# Designing a minibinder against an HxlR-type helix-turn-helix protein

How can a small helical protein cover a surface that mixes charged and nonpolar groups? The site on this target, an HTH hxlR-type domain-containing protein from Corynebacterium, combined arginines, a lysine and glutamines with tyrosines and a proline-rich loop. Burying such a surface displaces water, whose hydrogen bonds must be replaced or paid for.

Target sequence: MSSRQRSWARRYDPFDRTCPSRGLLNSVGDKWTILIILALEQRPLRYGRIEEIVDGISQKMLTQRLRTMTADGLIERWAYEEIPPRVEYELTDLGRSLLPVAQALVDWVADNYATVEEHHR

Starting binder: RLIELSLDQIVALSEEEFENYRDYYFEENVDEAIEEIEEVVAPGDHELYDELLEEYLEEIKAATDQLAAEYEEERNA

Here is the predicted structure of the unmutated complex.
């Protein structure tokens, strides 16, 4: 048996639709989750700043993604007791471990977009 | 809990401070709306949940935009 099959097929098989890890795969495979992870790489950000960086995300989508990502432990929501009040989002260690994967996906798109567009002709 | 600033307090904020407060105001109102939705919508009824959330978001956005308009109006007076 290949080491690849042993590394993930025995506990969390992504080809089994009843696998409980499928929900996480759906979440991290979402383009908005990927873009939010990348947007948070350098520093914690407030909601409006994430909205500006992730161009085209709706407030509904951003709200839902931030709630899901917080519940999954990928980001942390920091509510500072200041005047005026301030709220920021920051990658957790788990969320930060996803950065190389997110970056690799975006890099592949950037490297291959022109080739893909030529097929649309 | 929502910490609500008076208009006098809001117009005294710097632009950066106002942006922080605007985001806080928006998000706290959204959190409250989600709590209300979750009290009445069964956990699997994603369509109804999404529809109600969208309606609340429109109302909260309008209130937040009004807040920003009042801030800008005072800055330009």
């Amino acid at each position: 048996m290949s080491s690849r099959q042993r590394s993930w097929a025995r506990r969390y098989d992504p080809f089994d639709r009843t696998c409980p890890s499928r929900g996480l795969l759906n979440s991290v495979g979402d383009k908005w989750t990927i873009l939010i992870i990348l947007a948070l790489e350098q520093r914690p950000l407030r909601y409006g700043r994430i909205e500006e960086i992730v161009d085209g995300i709706s407030q509904k989508m951003l709200t839902q993604r931030l709630r899901t990502m917080t519940a999954d432990g990928l980001i942390e929501r920091w509510a500072y007791e200041e005047i005026p009040p301030r709220v920021e989002y920051e990658l957790t260690d788990l969320g930060r471990s996803l950065l190389p994967v997110a970056q690799a996906l975006v890099d592949w798109v950037a490297d291959n977009y022109a080739t893909v567009e030529e097929h649309h002709r | 809990r929502l910490i609500e600033l008076s208009l006098d307090q809001i117009v005294a904020l710097s632009e950066e401070e106002f942006e922080n407060y605007r985001d806080y105001y928006f998000e706290e109102n959204v959190d409250e709306a989600i709590e209300e939705i979750e009290e009445v919508v069964a956990p699997g009824d994603h369509e109804l949940y999404d529809e109600l959330l969208e309606e609340y978001l429109e109302e909260i956005k309008a209130a937040t935009d009004q807040l920003a308009a009042e801030y800008e109006e005072e800055r330009n007076a």

All structures and binding effects described here were computed, and only experiments could confirm them. Each step made two mutations in the running best binder and was judged against it.

## Step 1: aspartate in place of Asn20, lysine in place of Glu59

Asn20 lay against target Arg86, while Glu59 had no steady partner. The pair was predicted to be harmless but was not kept. Asp20 added a salt bridge to target Arg46 without evident benefit.

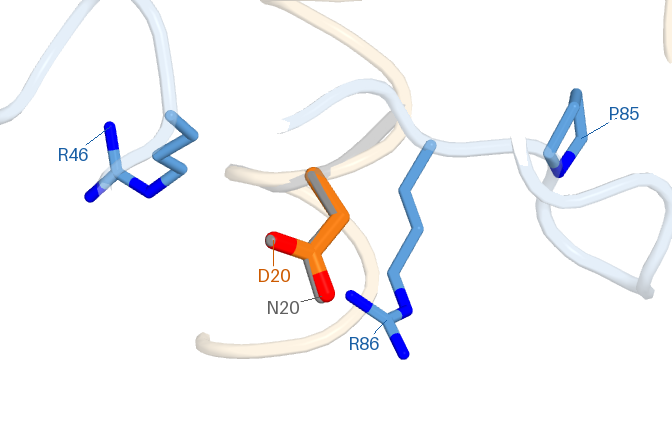
Aspartate (orange) in place of Asn20 (gray), with target Arg46, Pro85 and Arg86 (blue). Dashes in these pictures mark polar contacts in a single prediction; the description keeps to bonds found in a majority of the models.

## Step 2: arginine in place of Glu17, leucine in place of Glu38

Glu17 rested on target Pro84, and Glu38 grazed target Arg67. The variant ranked far worse. No reliable pose emerged, perhaps because the added positive charge opposed this basic site.

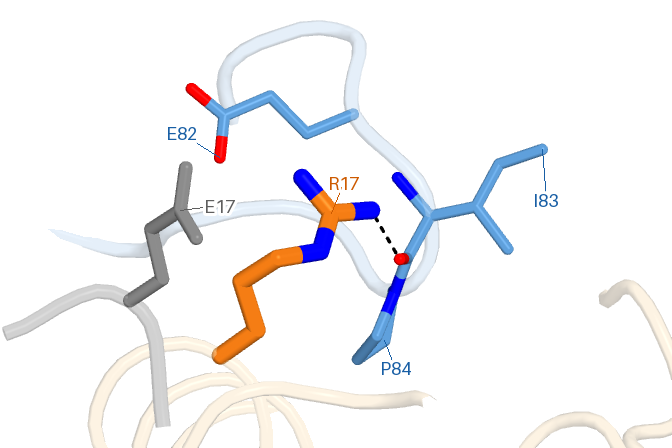
Arginine in place of Glu17, near target Ile83 and Pro84.

## Step 3: arginine in place of Glu27, leucine in place of Lys61

Glu27 touched target Tyr47 and hydrogen-bonded to target Tyr89; Lys61 brushed target Gln59. Predicted affinity fell sharply. The binder could not be placed confidently, possibly owing to charge reversal near target Arg77.

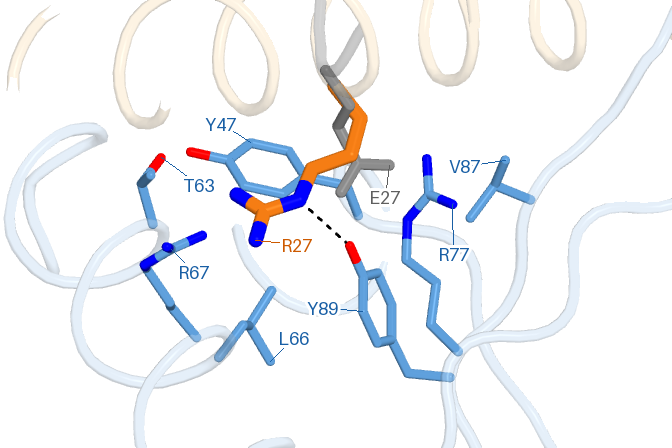
Arginine in place of Glu27, among target Tyr47, Arg77 and Tyr89.

## Step 4: leucine in place of Glu17, threonine in place of Leu57

Glu17 and Leu57 met target Pro84 and Lys60, respectively. The predicted effect was negative. Leu17 preserved its contact, but Thr57 seemed too short to pack well, and binder Tyr21 lost target Pro85.

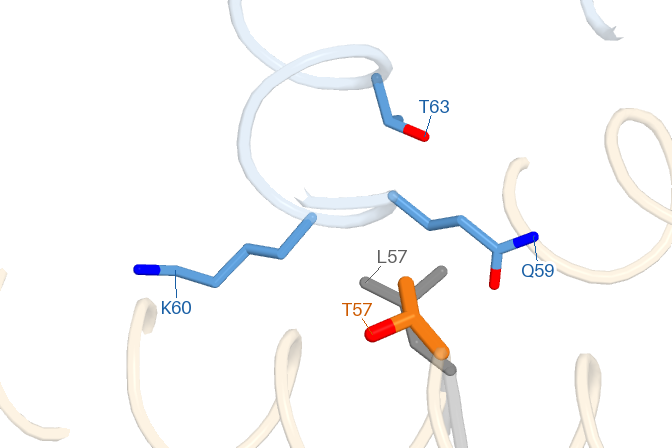
Threonine in place of Leu57, beside target Gln59 and Lys60.

## Step 5: methionine in place of Glu28, alanine in place of Val30

Glu28 formed a salt bridge with target Arg77, and Val30 skimmed target Thr63. The variant ranked better and became the running best. Both new residues made only glancing contacts, but binder Glu27 took over the bridge, and binder Arg22 no longer crowded target Arg46. The benefit may therefore have been indirect.

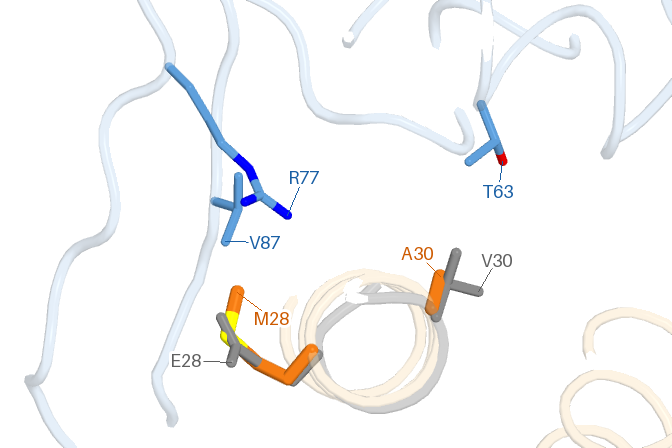
Methionine and alanine in place of Glu28 and Val30, near target Thr63, Arg77 and Val87.

## Step 6: leucine in place of Glu19, arginine in place of Tyr71

Glu19 leaned on target Arg46, by now without its original salt bridge; Tyr71 made no lasting contact. Predicted affinity rose, and both mutations were carried forward. Leu19 plausibly suited the hydrocarbon stem of that arginine, and binder Leu5 gained target Ile83, although binder Arg22 again approached target Arg46.

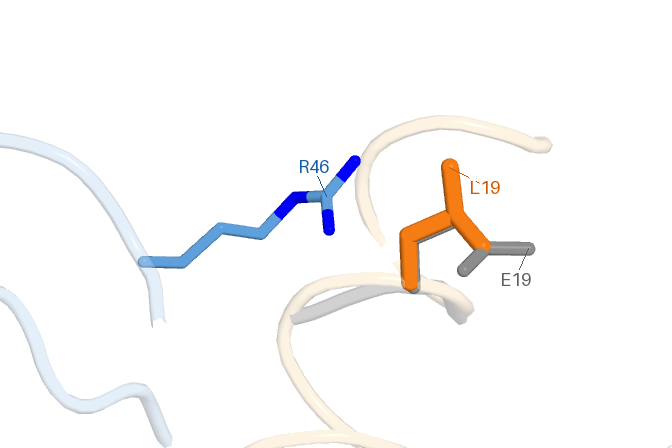
Leucine in place of Glu19, beside target Arg46.

## Step 7: glutamine in place of Glu27, leucine in place of Ile34

Glu27 now engaged target Tyr47, Arg77 and Tyr89, while Ile34 touched target Arg67. The result was a predicted loss. Leu34 still packed, and Gln27 retained the hydrogen bond but not the salt bridge, suggesting that the charge mattered.

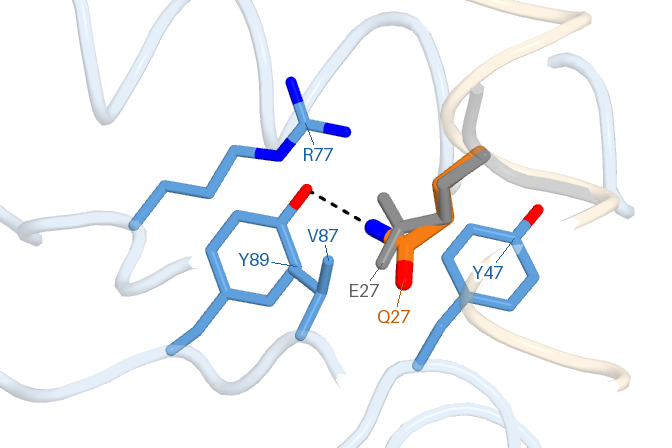
Glutamine in place of Glu27, with target Arg77 and Tyr89.

## Step 8: serine in place of Ile3, arginine in place of Glu27

Ile3 covered target Glu81 and Pro85; Glu27 paired with target Arg77. The mutations were predicted to be very harmful. Ser3 disengaged, and Arg27, despite hydrogen bonds to target Thr63 and Tyr89, probably repelled the nearby arginine.

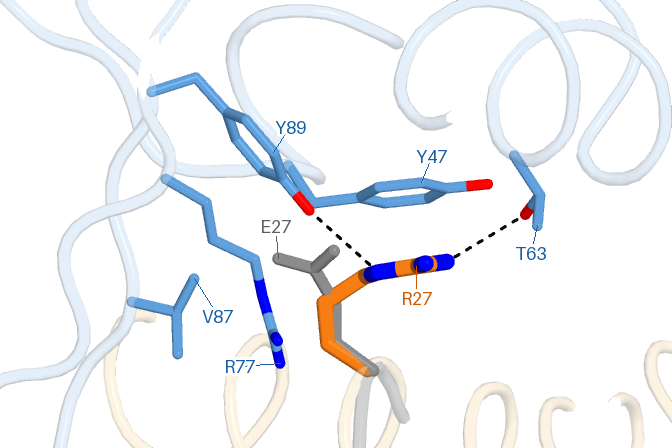
Arginine in place of Glu27, with target Thr63, Arg77 and Tyr89.

## Step 9: leucine in place of Ile3, tyrosine in place of Leu53

Ile3 contacted target Glu81 and Pro85, and Leu53 spanned target Lys60 and Gln64. The variant ranked far worse. Leu3 kept only the proline and Tyr53 only the glutamine, which lost its hydrogen bond to binder Asp50. Either new shape may have fitted poorly.

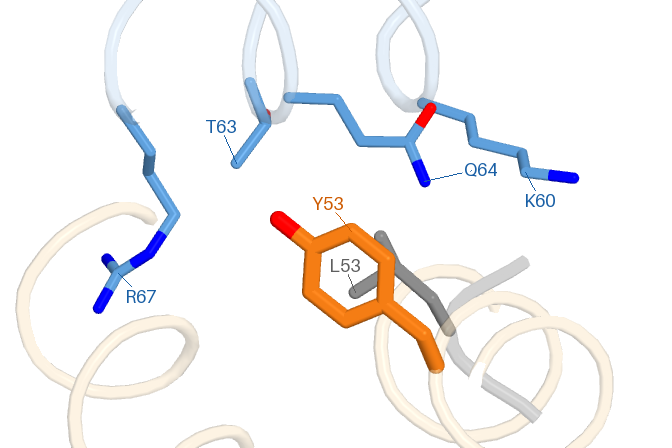
Tyrosine in place of Leu53, near target Lys60 and Gln64.

## Step 10: serine in place of Tyr21, glutamine in place of Lys61

Tyr21 lay across target Pro84 and Pro85, and Lys61 against target Gln59. The predicted loss was large. Gln61 gained a hydrogen bond, but Ser21 reached only the first proline and binder Ile3 lost its contacts. The ring had probably supported neighbouring packing.

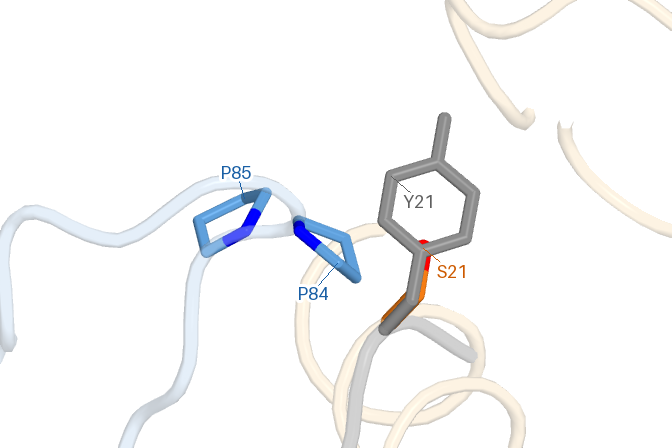
Serine in place of Tyr21, beside target Pro84 and Pro85.

## Step 11: serine in place of Glu27, glutamate in place of Leu57

Glu27 joined target Arg77, Tyr47 and Tyr89; Leu57 met target Lys60. Predicted affinity fell steeply. Ser27 hydrogen-bonded to target Arg77, and Glu57 to target Thr63 and the Lys60 backbone. These bonds apparently could not replace the salt bridge and original packing.

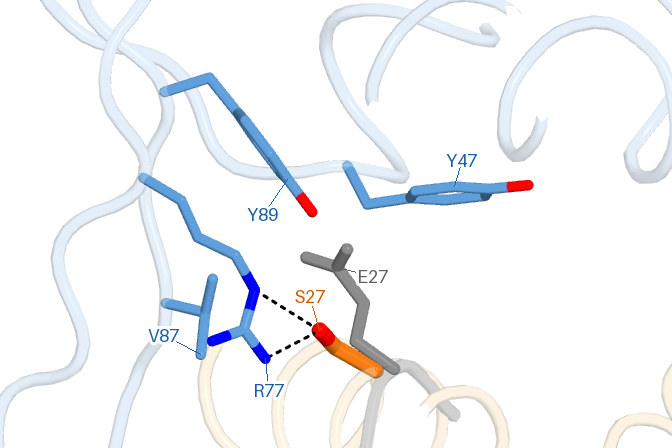
Serine in place of Glu27, with target Arg77 and Val87.

## Step 12: isoleucine in place of Gln9, arginine in place of Ile34

Gln9 had no regular partner, whereas Ile34 rested on target Arg67. The pair was predicted to be harmful. Ile9 stayed uninvolved, and Arg34 maintained the contact but brought like charges together, a likely penalty.

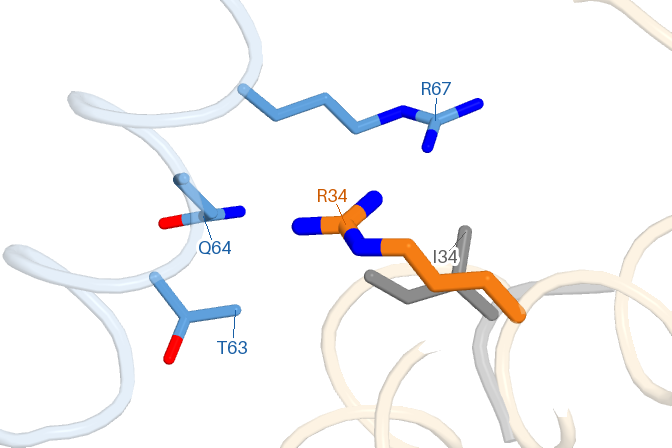
Arginine in place of Ile34, beside target Arg67.

## Step 13: isoleucine in place of Tyr49, lysine in place of Asp50

Tyr49 grazed target Gln64, to which Asp50 hydrogen-bonded. The predicted effect was strongly negative. Without a dependable pose, repulsion between binder Lys50 and target Lys60 remained a conjecture.

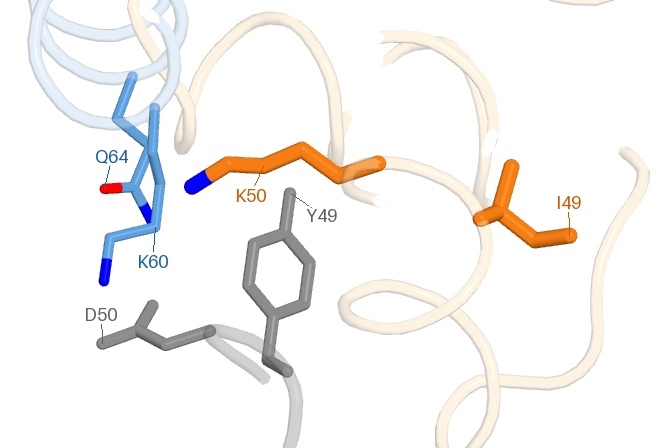
Isoleucine and lysine in place of Tyr49 and Asp50, overlaid on the earlier pose near target Lys60 and Gln64.

## Step 14: leucine in place of Tyr24, methionine in place of Leu53

Tyr24 covered target Pro85 and Arg86; Leu53 touched target Lys60 and Gln64. The variant ranked much worse. Leu24 lost the arginine, Met53 traded the glutamine for target Thr63, and binder Leu5 left the target loop. Thinner loop coverage may have contributed.

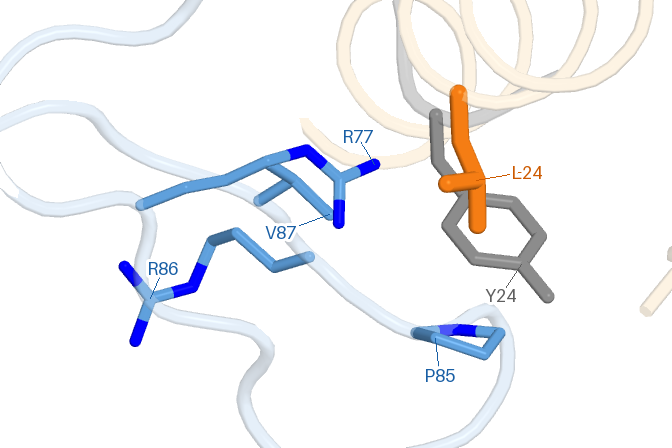
Leucine in place of Tyr24, near target Pro85 and Arg86.

## Step 15: phenylalanine in place of Ile3, glutamine in place of Leu57

Ile3 sat against target Glu81 and Pro85, and Leu57 against target Lys60. A large predicted loss followed. Phe3 held only the proline, while Gln57 hydrogen-bonded much as Glu57 had. Polar bonds again seemed a poor exchange for leucine packing.

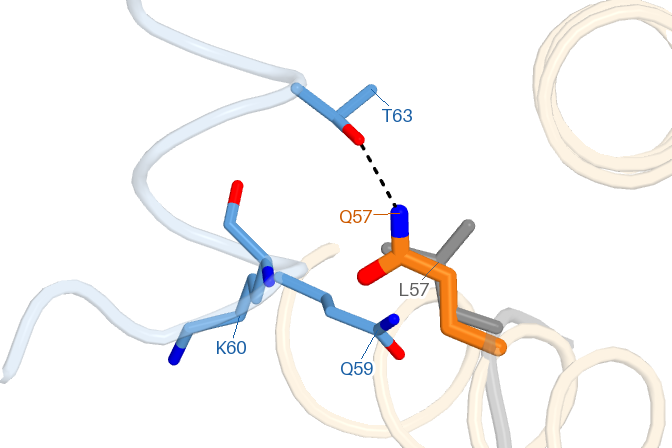
Glutamine in place of Leu57, with target Gln59, Lys60 and Thr63.

## Step 16: valine in place of Ile3, arginine in place of Tyr24

Both original residues touched target Pro85. Predicted affinity dropped markedly. The pose was too uncertain to interpret, although an arginine near target Arg77 and Arg86 could have been repelled.

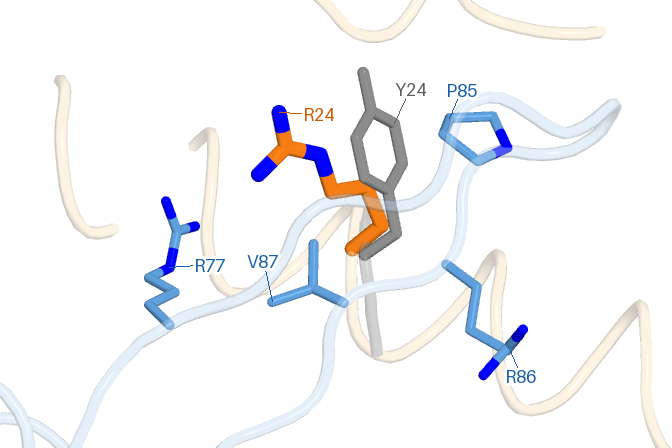
Arginine in place of Tyr24, near target Arg77, Pro85 and Arg86.

## Step 17: phenylalanine in place of Tyr21, methionine in place of Phe26

Tyr21 spanned target Pro84 and Pro85, while Phe26 met target Tyr47 and Gln59. The variant ranked worse. Phe21 retained only target Pro85 and Met26 only target Tyr47, so reduced packing at either position could have been responsible.

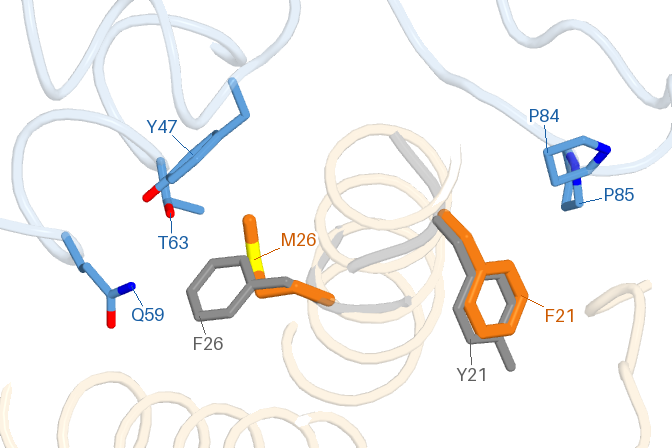
Phenylalanine and methionine in place of Tyr21 and Phe26, with target Tyr47, Gln59, Pro84 and Pro85.

## Step 18: leucine in place of Asn20, serine in place of Ala30

Asn20 contacted target Arg86, and Ala30 scarcely reached target Thr63. The predicted effect was negative. Leu20 added packing against target Arg46, while Ser30 had no stable contact; neither change clearly explained the result.

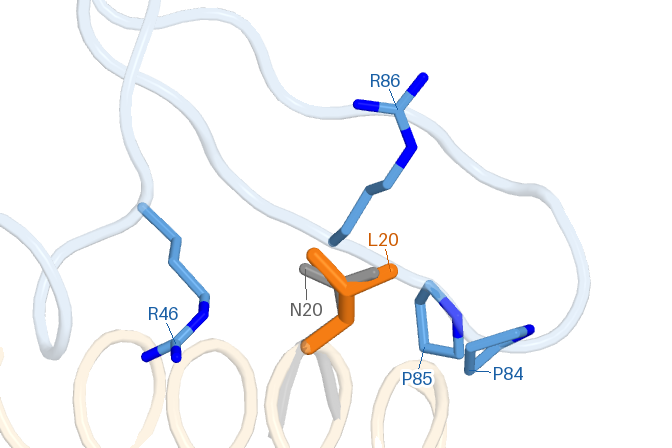
Leucine in place of Asn20, with target Arg46 and Arg86.

## Step 19: lysine in place of Asn20, leucine in place of Lys61

Asn20 and Lys61 touched target Arg86 and Gln59, respectively. The pair was predicted to be very harmful. Both contacts survived, but Lys20 probably repelled its arginine partner, and binder Leu19 lost target Arg46.

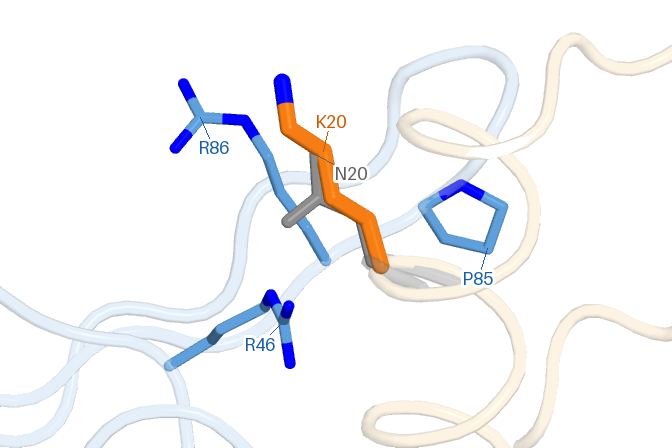
Lysine in place of Asn20, near target Arg46 and Arg86.

## The final design and the target's preferences

The overall best came from step 6 and carried Leu19, Met28, Ala30 and Arg71. It ranked far better than the start, with a confidently predicted interface.

Final binder: RLIELSLDQIVALSEEEFLNYRDYYFEMNADEAIEEIEEVVAPGDHELYDELLEEYLEEIKAATDQLAAEREEERNA

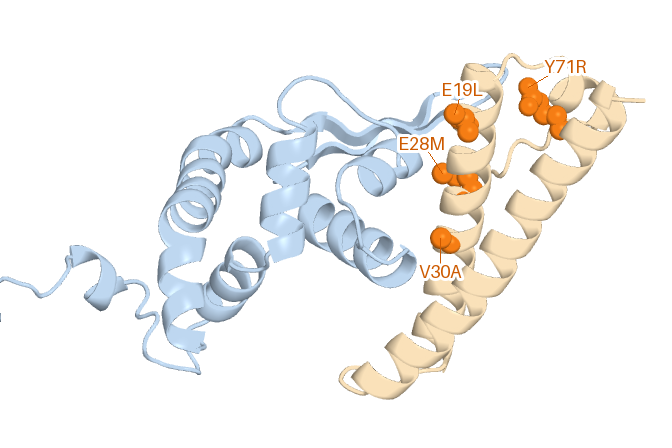
The final complex, with the target pale blue, the binder pale orange and mutated side chains as orange spheres.

Because mutations came in pairs, individual preferences remained inferences. The predictions favored glutamate at binder position 27, joining target Arg77, Tyr47 and Tyr89. Binder Asp23 and Asp31 supplied further salt bridges but were never varied.

Around these charges, the predictions favored closely fitted packing: Ile3, Tyr21 and Tyr24 on the target's proline-rich loop, Phe26 on target Tyr47, and aliphatic residues at 19, 34, 53 and 57 against the target's arginine and lysine side chains. Asparagine or aspartate suited binder position 20, and aspartate position 50. The predictions disfavored polar replacements for Leu57, removal of the interface's aromatic rings, and positive charge at binder positions 17, 20, 24, 27, 34 and 50.